A helical protein surface that mixes greasy and charged side chains poses a double problem. Nonpolar residues need nonpolar partners that keep water away, while each charge needs an opposite charge or a hydrogen bond. The target here, yeast acyl-CoA-binding protein 2, presents such a surface.

Target sequence: MVSQLFEEKAKAVNELPTKPSTDELLELYGLYKQATVGDNDKEKPGIFNMKDRYKWEAWEDLKGKSQEDAEKEYIAYVDNLIAKYSS

The binder is a nanobody, a single antibody domain that makes contact mostly through three loops, CDR1, CDR2 and CDR3. Both chains are numbered sequentially from their first residue.

Starting binder: EVQLVESGGGLVQPGGSLRLSCTTSTSLSEFIYMGWYRQAPGKQRELVASIASRRPPLYADSMKGRFTISRDNARNTVFLEMNNLTTEDTAVYYCNANELTRSFGDTDYWGQGTQVTVSS

Co-folded model of the target and the binder:
Amino acid sequence: MVSQLFEEKAKAVNELPTKPSTDELLELYGLYKQATVGDNDKEKPGIFNMKDRYKWEAWEDLKGKSQEDAEKEYIAYVDNLIAKYSS
Amino acid sequence: EVQLVESGGGLVQPGGSLRLSCTTSTSLSEFIYMGWYRQAPGKQRELVASIASRRPPLYADSMKGRFTISRDNARNTVFLEMNNLTTEDTAVYYCNANELTRSFGDTDYWGQGTQVTVSS
């Protein structure tokens, strides 16, 4: 179960004044799934689901990372985005 | 609103080549991927090629070696170079882009399509 801090950081992303880039959002997606679920346990989506396929790959890239480490990295990543996009 | 405008279609002889272009109204960095699909009469729309910033281009098996997808970020444009065309490549070709949201949902955008006809 992820920490209250993790949940607060997830909410903070939605409140950023600037939408993060697609690469930043995919990184956040992967870390979020690794922290909350653990290793990717889904089959790779087929070519009819290209949007899901790229998200799946972002999560798959983190296979082997502990849920605790993914949570720490997620929080740190969000803190960097807040610093980058806050004014 | 995101706009996708295809161009470059037309009539070509078998064995010929065409270059399709798709220009977007926004930066290409807004999209998870862009791609080309095609739909022949009476057939379902099928993937031709897909391009994203973090992965090598993906091609449907029947297009490998003949088609090349590329992008020009400065011009907000994605290209499809089609070589060694056959009559089986006759179809309407659609540009597609997919935008990721902050909540990890997504929005698909489609162009109006450009006709490619391969005929002697």
């Amino acid at each position: 179960m992820v920490s209250q801090l993790f949940e607060e950081k997830a909410k903070a992303v939605n409140e950023l004044p600037t939408k993060p880039s697609t690469d930043e959002l995919l990184e956040l997606y992967g870390l979020y799934k690794q922290a909350t679920v653990g290793d990717n346990d889904k089959e790779k989506p087929g070519i009819f689901n290209m949007k899901d396929r790229y998200k799946w790959e972002a999560w798959e890239d983190l296979k082997g990372k502990s849920q605790e480490d993914a949570e720490k990295e997620y929080i740190a990543y969000v803190d960097n985005l807040i610093a980058k996009y806050s004014s | 609103e995101v706009q996708l405008v295809e161009s470059g279609g037309g009539l070509v002889q078998p064995g010929g080549s065409l270059r399709l272009s798709c220009t977007t109204s926004t930066s290409l960095s807004e999209f998870i991927y862009m791609g080309w699909y095609r739909q022949a009469p009476g057939k379902q729309r099928e993937l031709v090629a897909s391009i994203a910033s973090r992965r090598p281009p993906l091609y449907a098996d029947s297009m490998k070696g003949r088609f090349t997808i590329s992008r020009d970020n400065a011009r907000n444009t994605v290209f499809l170079e089609m070589n060694n065309l056959t009559t089986e490549d006759t179809a309407v070709y659609y540009c597609n882009a997919n935008e990721l949201t902050r909540s990890f949902g997504d929005t698909d955008y489609w162009g109006q399509g450009t006709q490619v006809t391969v005929s002697s």

On the target, Leu25, Leu26, Leu28, Tyr29, Met50 and Tyr54 supply nonpolar and aromatic surface. Around them lie the acids Asp23, Glu57 and Asp61 and the bases Lys19, Lys51, Arg53 and Lys55. Every structure and binding effect described below was computed, not measured in a laboratory.

## Variant 1: L58I + R102K

Leu58, in CDR2, packed on the target's Met50. Arg102, in CDR3, packed on Lys19, and its side chain hydrogen-bonded to the backbone of Val13, Asn14 and Leu16. Carrying L58I + R102K, the binder was predicted to bind like the best design so far, the starting one, which was kept. Ile58 rested on Arg53 instead, while Lys102 kept its hydrogen bonds to Asn14 and Leu16 and also touched Pro20. Lysine's matching positive charge probably made it a fair substitute for arginine.

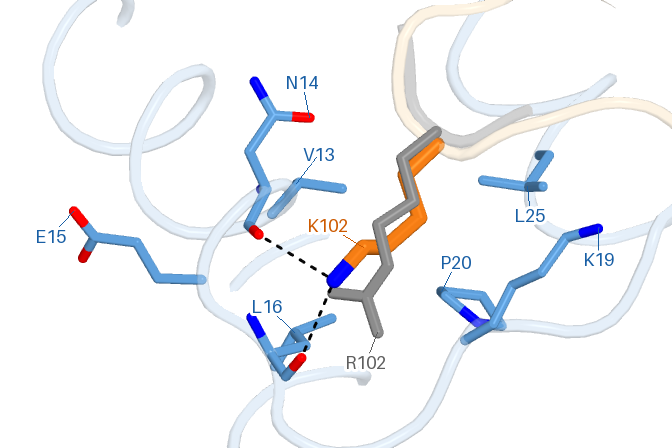
Close-up of R102K, with the old side chain in gray, the new one in orange and target residues including Val13, Asn14, Leu16 and Lys19 in blue. Dashes in these pictures mark polar contacts in a single prediction; the text follows the consensus of the predictions, so the two can differ.

## Variant 2: R55N + D106G

Arg55, in CDR2, packed on the target's Tyr54 and formed salt bridges with Glu57 and Asp61. Asp106, in CDR3, paired with Lys55 but sat near the like-charged Asp52. Predicted binding strength for the R55N + D106G variant was level with that of the best design so far, which stayed unchanged. Asn55 kept Tyr54 and a hydrogen bond to Glu57; Gly106 made only slight contact with Lys51. Removing an acid near Asp52 may have offset the lost salt bridges, though the pair cannot be separated.

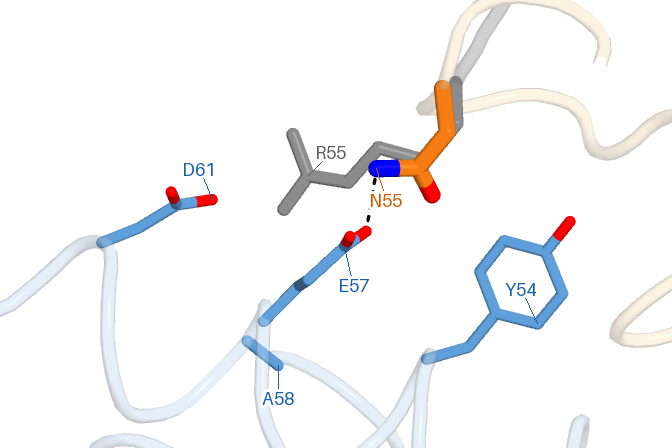
Close-up of R55N, with the target's Tyr54, Glu57, Ala58 and Asp61.

## Variant 3: E99Y + R102Q

Both changes fell in CDR3. Glu99 formed a salt bridge with the target's Lys19, and Arg102 made the backbone hydrogen bonds already described. The model expected the E99Y + R102Q variant to bind the target about as strongly as the best design so far, so neither change was carried forward. Tyr99 packed on Lys19 and hydrogen-bonded to it, and Gln102 still reached the backbone of Val13 and Leu16. Polar replacements probably preserved enough of the original bonding.

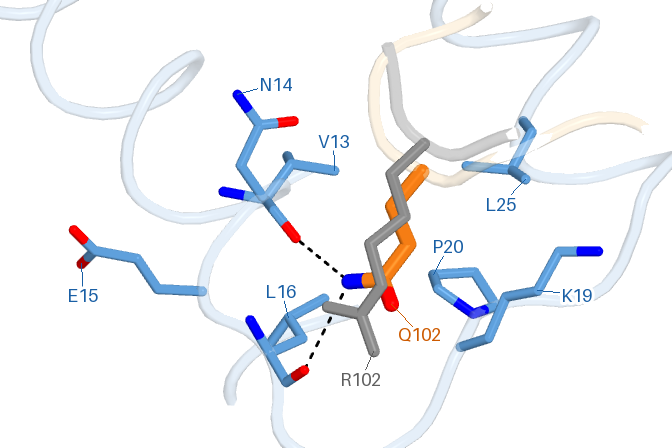
Close-up of R102Q, with target residues including Val13, Leu16, Lys19 and Pro20.

## Variant 4: S53T + R54K

These neighbors sit in CDR2. Ser53 hydrogen-bonded to the target's Asp23; Arg54 packed on Asp23 and formed salt bridges with Glu27 and Asp61. With S53T + R54K, predicted binding held steady, and the best design so far remained the starting one. Thr53 lost its hydrogen bond, but Lys54 formed a salt bridge with Asp23. Keeping a positive charge beside the acids probably mattered more than its exact partner.

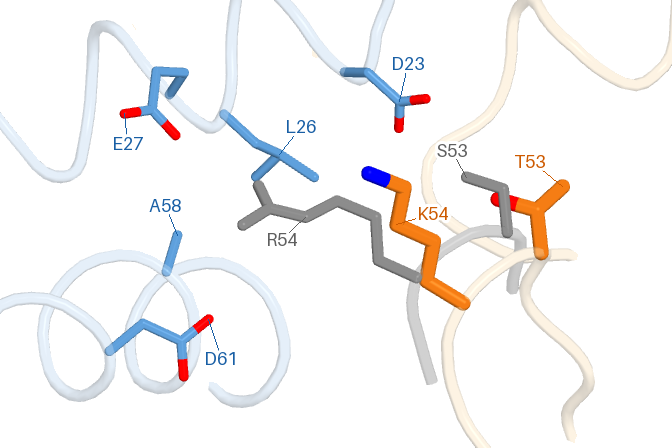
Close-up of S53T and R54K, with target residues including Asp23, Glu27 and Asp61.

## Variant 5: I32H + L100F

Ile32, in CDR1, packed on the target's Tyr54. Leu100, in CDR3, packed on Leu25 and Leu26, while its backbone hydrogen-bonded to Lys19. Carrying I32H + L100F, the binder was predicted to bind like the best design so far, which was retained. His32 reached Thr22 and Leu26 as well as Tyr54, and Phe100 added Tyr29 and Lys55. Both aromatic rings gained contacts, so the contacts do not explain why no benefit was predicted.

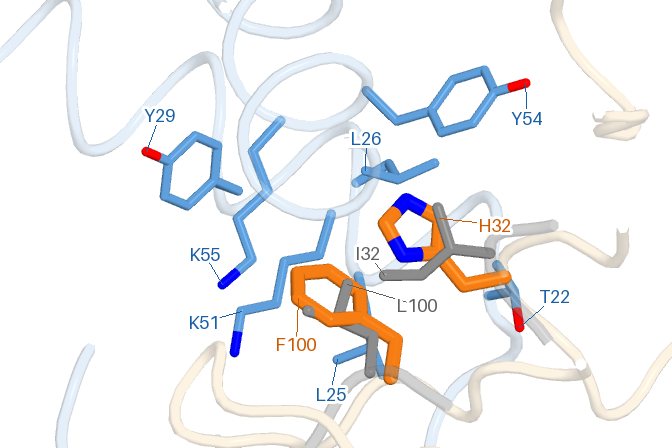
Close-up of I32H and L100F, with target residues including Leu25, Leu26, Tyr29 and Tyr54.

## Variant 6: A52S + S53R

In CDR2, Ala52 packed on the target's Tyr54 and Ser53 hydrogen-bonded to Asp23. Predicted binding strength for the A52S + S53R variant was level with that of the best design so far, and the starting residues stayed. Ser52 added a hydrogen bond to Tyr54, but Ser50 lost its own bond to that residue. Arg53 formed a salt bridge with Asp23. The exchange of one Tyr54 bond for another may have left little net change.

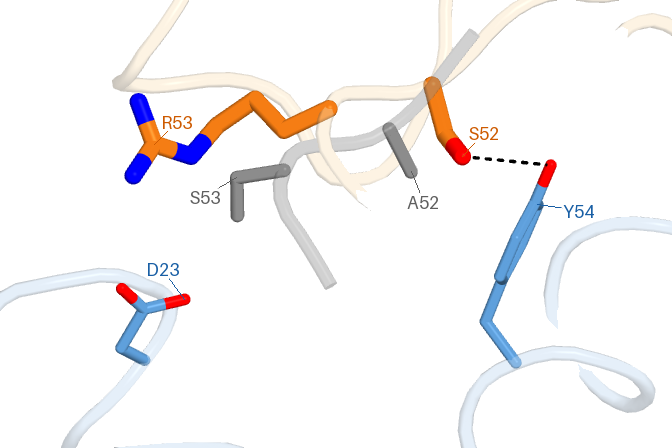
Close-up of A52S and S53R, with the target's Asp23 and Tyr54.

## Variant 7: E30Q + S53R

Glu30, in CDR1, touched the target's Thr22 through a hydrogen bond from its backbone, not its side chain. Ser53 again started from its hydrogen bond to Asp23. The model expected the E30Q + S53R variant to bind about as strongly as the best design so far, which did not change. Gln30 kept the backbone bond, and Arg53 again formed a salt bridge with Asp23. At position 30, a contact made by the backbone probably left the side chain's charge with little influence.

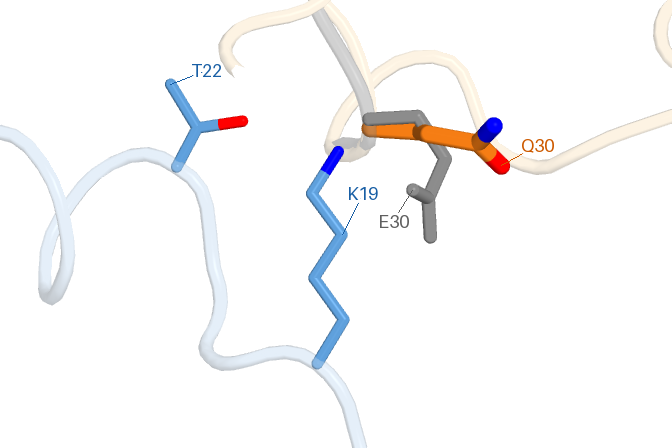
Close-up of E30Q, with the target's Lys19 and Thr22.

## Variant 8: F31I + I32L

These neighbors lie in CDR1. Phe31 made only marginal contact with the target's Thr22, and Ile32 packed on Tyr54. With F31I + I32L, predicted binding improved, and both changes were carried forward. Leu32 packed on Thr22, Leu26, Lys51 and Tyr54, while the backbone of Ile31 hydrogen-bonded to Thr22. The broader nonpolar contact of Leu32 is a likely contributor, although the two changes were made together.

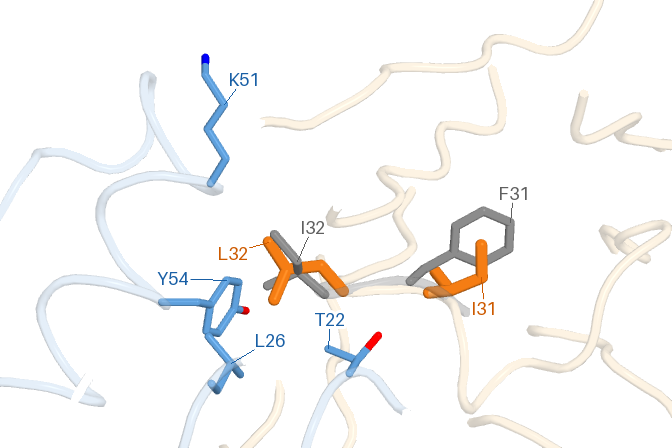
Close-up of F31I and I32L, with the target's Thr22, Leu26, Lys51 and Tyr54.

## Variant 9: R54E + L100P

In the best design so far, now with Ile31 and Leu32, Arg54 packed on the target's Asp23. Leu100 packed on Leu25 and Leu26. Carrying R54E + L100P, the binder was predicted to bind worse than the best design so far, and both changes were dropped. Glu54 placed a negative charge near Asp23, and Pro100 exchanged Leu26 for Thr22. Repulsion between the two acids is a plausible cause, but the proline may have contributed.

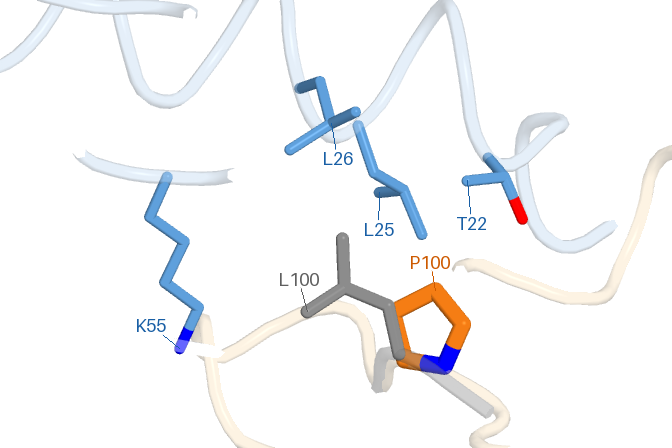
Close-up of L100P, with the target's Thr22, Leu25, Leu26 and Lys55.

## Variant 10: I31F + L58I

Ile31 held the target's Thr22 through a backbone hydrogen bond, and Leu58 packed on Met50 and Arg53. Predicted binding strength for the I31F + L58I variant was level with that of the best design so far, which kept Ile31 and Leu58. Phe31 lost the hydrogen bond, and Ile58 kept only Arg53. Since both replacements are also nonpolar, their similar character may explain the tolerance.

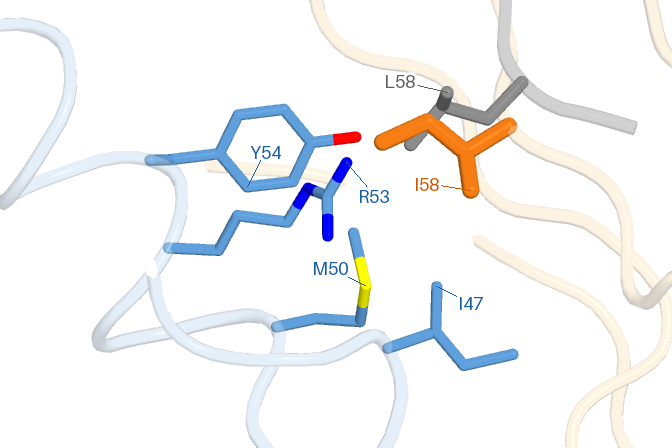
Close-up of L58I, with the target's Ile47, Met50, Arg53 and Tyr54.

## Variant 11: L32G + R102S

Leu32 packed on the target's Thr22, Leu26, Lys51 and Tyr54. Arg102 hydrogen-bonded to the backbone of Val13 and Leu16 and packed on Lys19. The model expected the L32G + R102S variant to bind less strongly than the best design so far, so it was set aside. Gly32 kept only a trace of contact with Thr22, and Ser102 had no more than weak contacts. Loss of the nonpolar side chain at 32 probably contributed, though Ser102 may have as well.

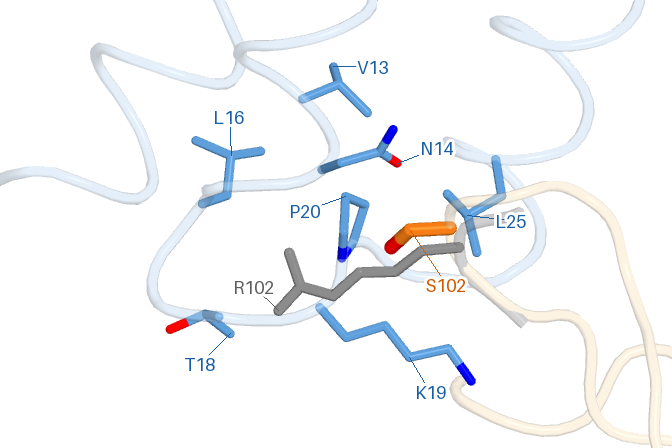
Close-up of R102S, with target residues including Val13, Asn14, Leu16 and Lys19.

## Variant 12: E30N + R102I

Glu30 still met the target's Thr22 through its backbone, and Arg102 had the contacts just described. With E30N + R102I, predicted binding improved, and Asn30 and Ile102 joined the best design so far. Asn30 kept the backbone hydrogen bond. Ile102 gave up its predecessor's hydrogen bonds and packed on Val13 and Pro20. A nonpolar side chain probably suits those two nonpolar residues, but the share owed to Asn30 is unknown.

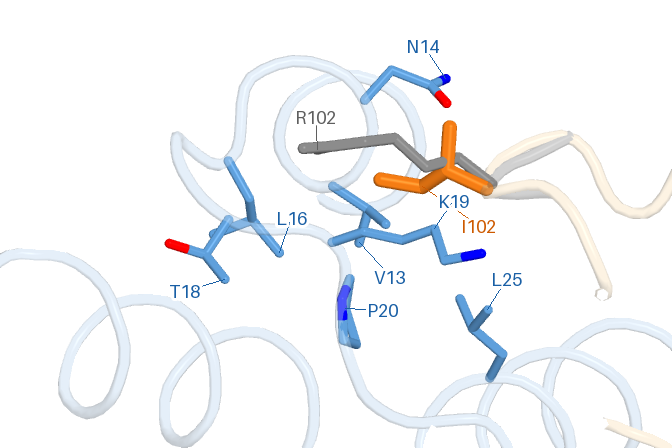
Close-up of R102I, with target residues including Val13, Leu16, Lys19 and Pro20.

## Variant 13: N30L + I31N

Asn30 and Ile31 each made a backbone hydrogen bond to the target's Thr22. Carrying N30L + I31N, the binder was predicted to bind worse than the best design so far, which was left intact. Leu30 kept its bond, but Asn31 lost its own, and Ile102 no longer packed on Val13. Phe31 had lacked the same bond at no predicted cost, so that loss alone does not explain the result.

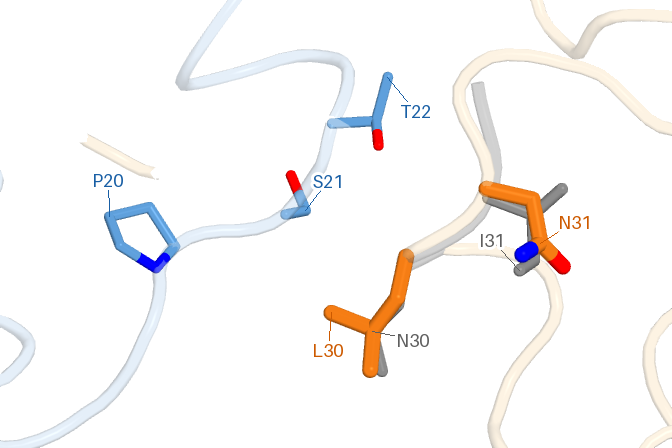
Close-up of N30L and I31N, with the target's Pro20, Ser21 and Thr22.

## Variant 14: R55I + L58I

Arg55 packed on the target's Tyr54 and formed salt bridges with Glu57 and Asp61; Leu58 packed on Met50 and Arg53. Predicted binding strength for the R55I + L58I variant was lower than that of the best design so far, so Arg55 and Leu58 stayed. Ile55 still packed on Tyr54 and Glu57, and Ile58 on Ile47 and Met50. Ile55 cannot bond to the acids, whereas Asn55 had kept a hydrogen bond to Glu57; that difference may explain the loss.

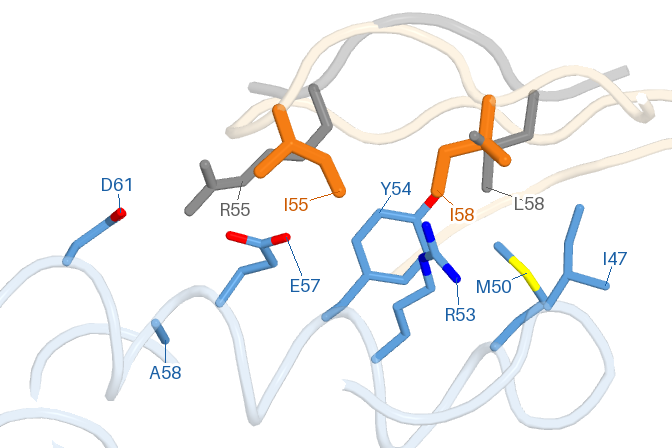
Close-up of R55I and L58I, with target residues including Met50, Tyr54, Glu57 and Asp61.

## Variant 15: D106N + T107I

Asp106 packed on the target's Lys51, while its CDR3 neighbor Thr107 had no steady contact with the target. The model expected the D106N + T107I variant to bind far more strongly than the best design so far, and both changes were carried forward. Asn106 still packed on Lys51, and Ile107 also lacked a steady contact. The contacts therefore do not explain so large a predicted gain, nor show which change produced it.

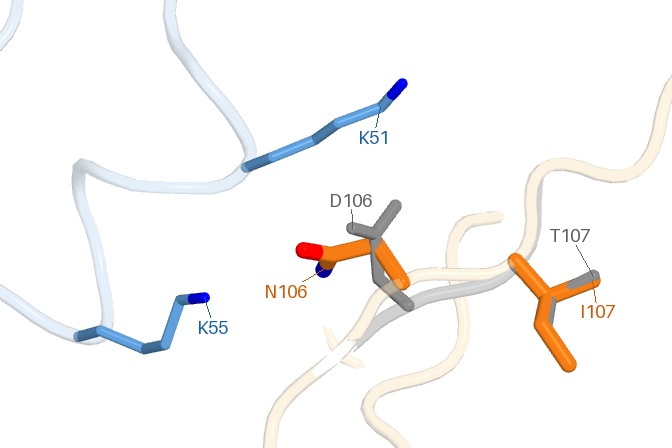
Close-up of D106N and T107I, with the target's Lys51 and Lys55.

## Variant 16: E99W + N106Y

Glu99 formed a salt bridge with the target's Lys19, and Asn106 packed on Lys51. With E99W + N106Y, predicted binding weakened greatly, and the best design so far kept both original residues. Trp99 packed on Lys19 without a polar bond. Tyr106 gained hydrogen bonds to Asp52, Lys55 and the backbone of Lys51. Losing the charge pair at Lys19 may have hurt, but the contacts do not account for the size of the drop.

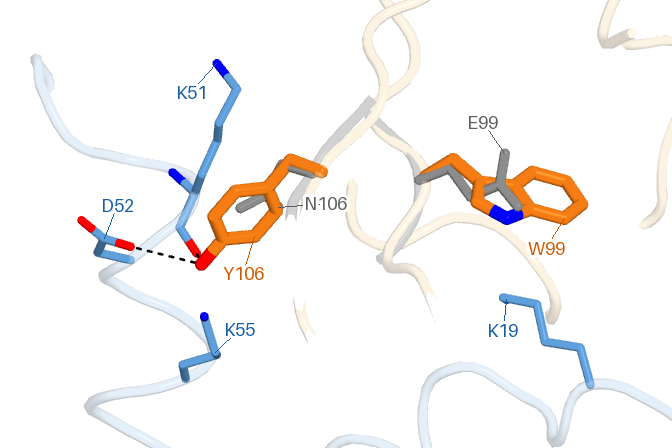
Close-up of E99W and N106Y, with the target's Lys19, Lys51, Asp52 and Lys55.

## Variant 17: L32A + A52R

Leu32 packed on the target's Thr22, Leu26 and Tyr54, and Ala52 packed on Tyr54. Carrying L32A + A52R, the binder was predicted to bind worse than the best design so far, which was retained. Ala32 reached only Tyr54. Arg52 gained a salt bridge with Glu57 but sat near the like-charged Arg53. The smaller nonpolar surface at 32 probably contributed, though Arg52 cannot be ruled out.

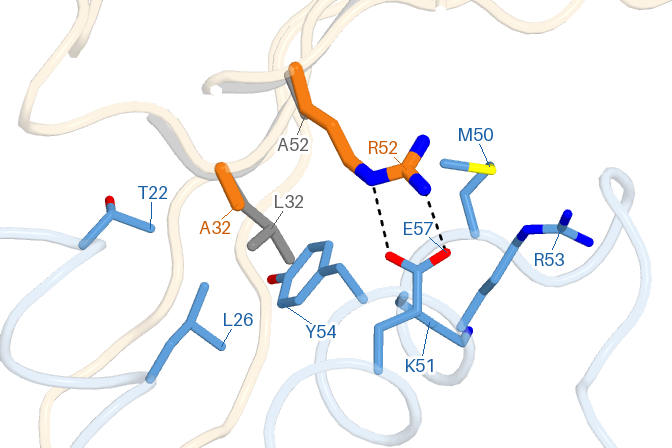
Close-up of L32A and A52R, with target residues including Leu26, Arg53, Tyr54 and Glu57.

## Variant 18: L32R + F104M

Leu32 had the same three partners. Phe104, in CDR3, packed on the target's Leu25, Leu28 and Tyr29, and its backbone hydrogen-bonded to Lys55. Predicted binding strength for the L32R + F104M variant was far lower than that of the best design so far, and neither change was kept. The model could not place Arg32 or Met104 with confidence. A charged side chain probably fits poorly against the nonpolar surface beneath position 32; the effect of Met104 alone is unknown.

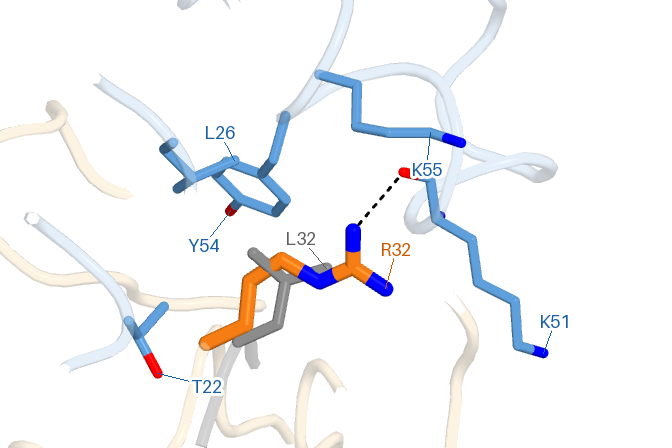
Close-up of L32R, with target residues including Thr22, Leu26, Tyr54 and Lys55.

## What this target wants from a binder

The best design overall carried E30N + F31I + I32L + R102I + D106N + T107I, and its predicted binding was far stronger than that of the starting binder.

Final binder: EVQLVESGGGLVQPGGSLRLSCTTSTSLSNILYMGWYRQAPGKQRELVASIASRRPPLYADSMKGRFTISRDNARNTVFLEMNNLTTEDTAVYYCNANELTISFGNIDYWGQGTQVTVSS

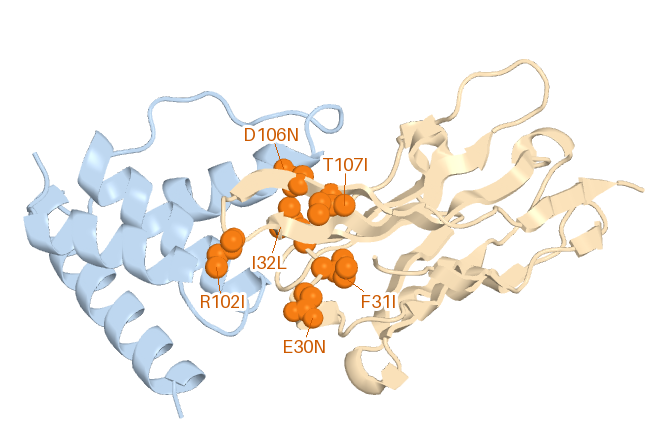
The whole final complex, with the target in pale blue, the binder in pale orange and the side chains that differ from the start as orange spheres.

The predictions favor a nonpolar residue at 32, ideally leucine, over the target's Leu26 and Tyr54. Histidine was tolerated in place of the original isoleucine, whereas the variants with glycine, alanine or arginine there all fell back. Phe104 covers Leu25, Leu28 and Tyr29 and is best kept, though its one replacement was never tested alone.

Around that core, charge matters. Position 54 favors a positive side chain facing Asp23, and position 55 one that can bond to Glu57. Glu99 suits Lys19, with tyrosine a tolerated alternative. At 102, isoleucine against Val13 and Pro20 looks favorable, and at 106 asparagine looks better than tyrosine, but each of these residues was tested only alongside another change. Positions 53 and 58 accepted every replacement without a clear predicted effect, except where Ile58 accompanied R55I.

The changes to avoid are an acid facing Asp23, a small or charged residue at 32, and a purely nonpolar residue at 55. Added contacts alone are a poor guide, as Tyr106 showed.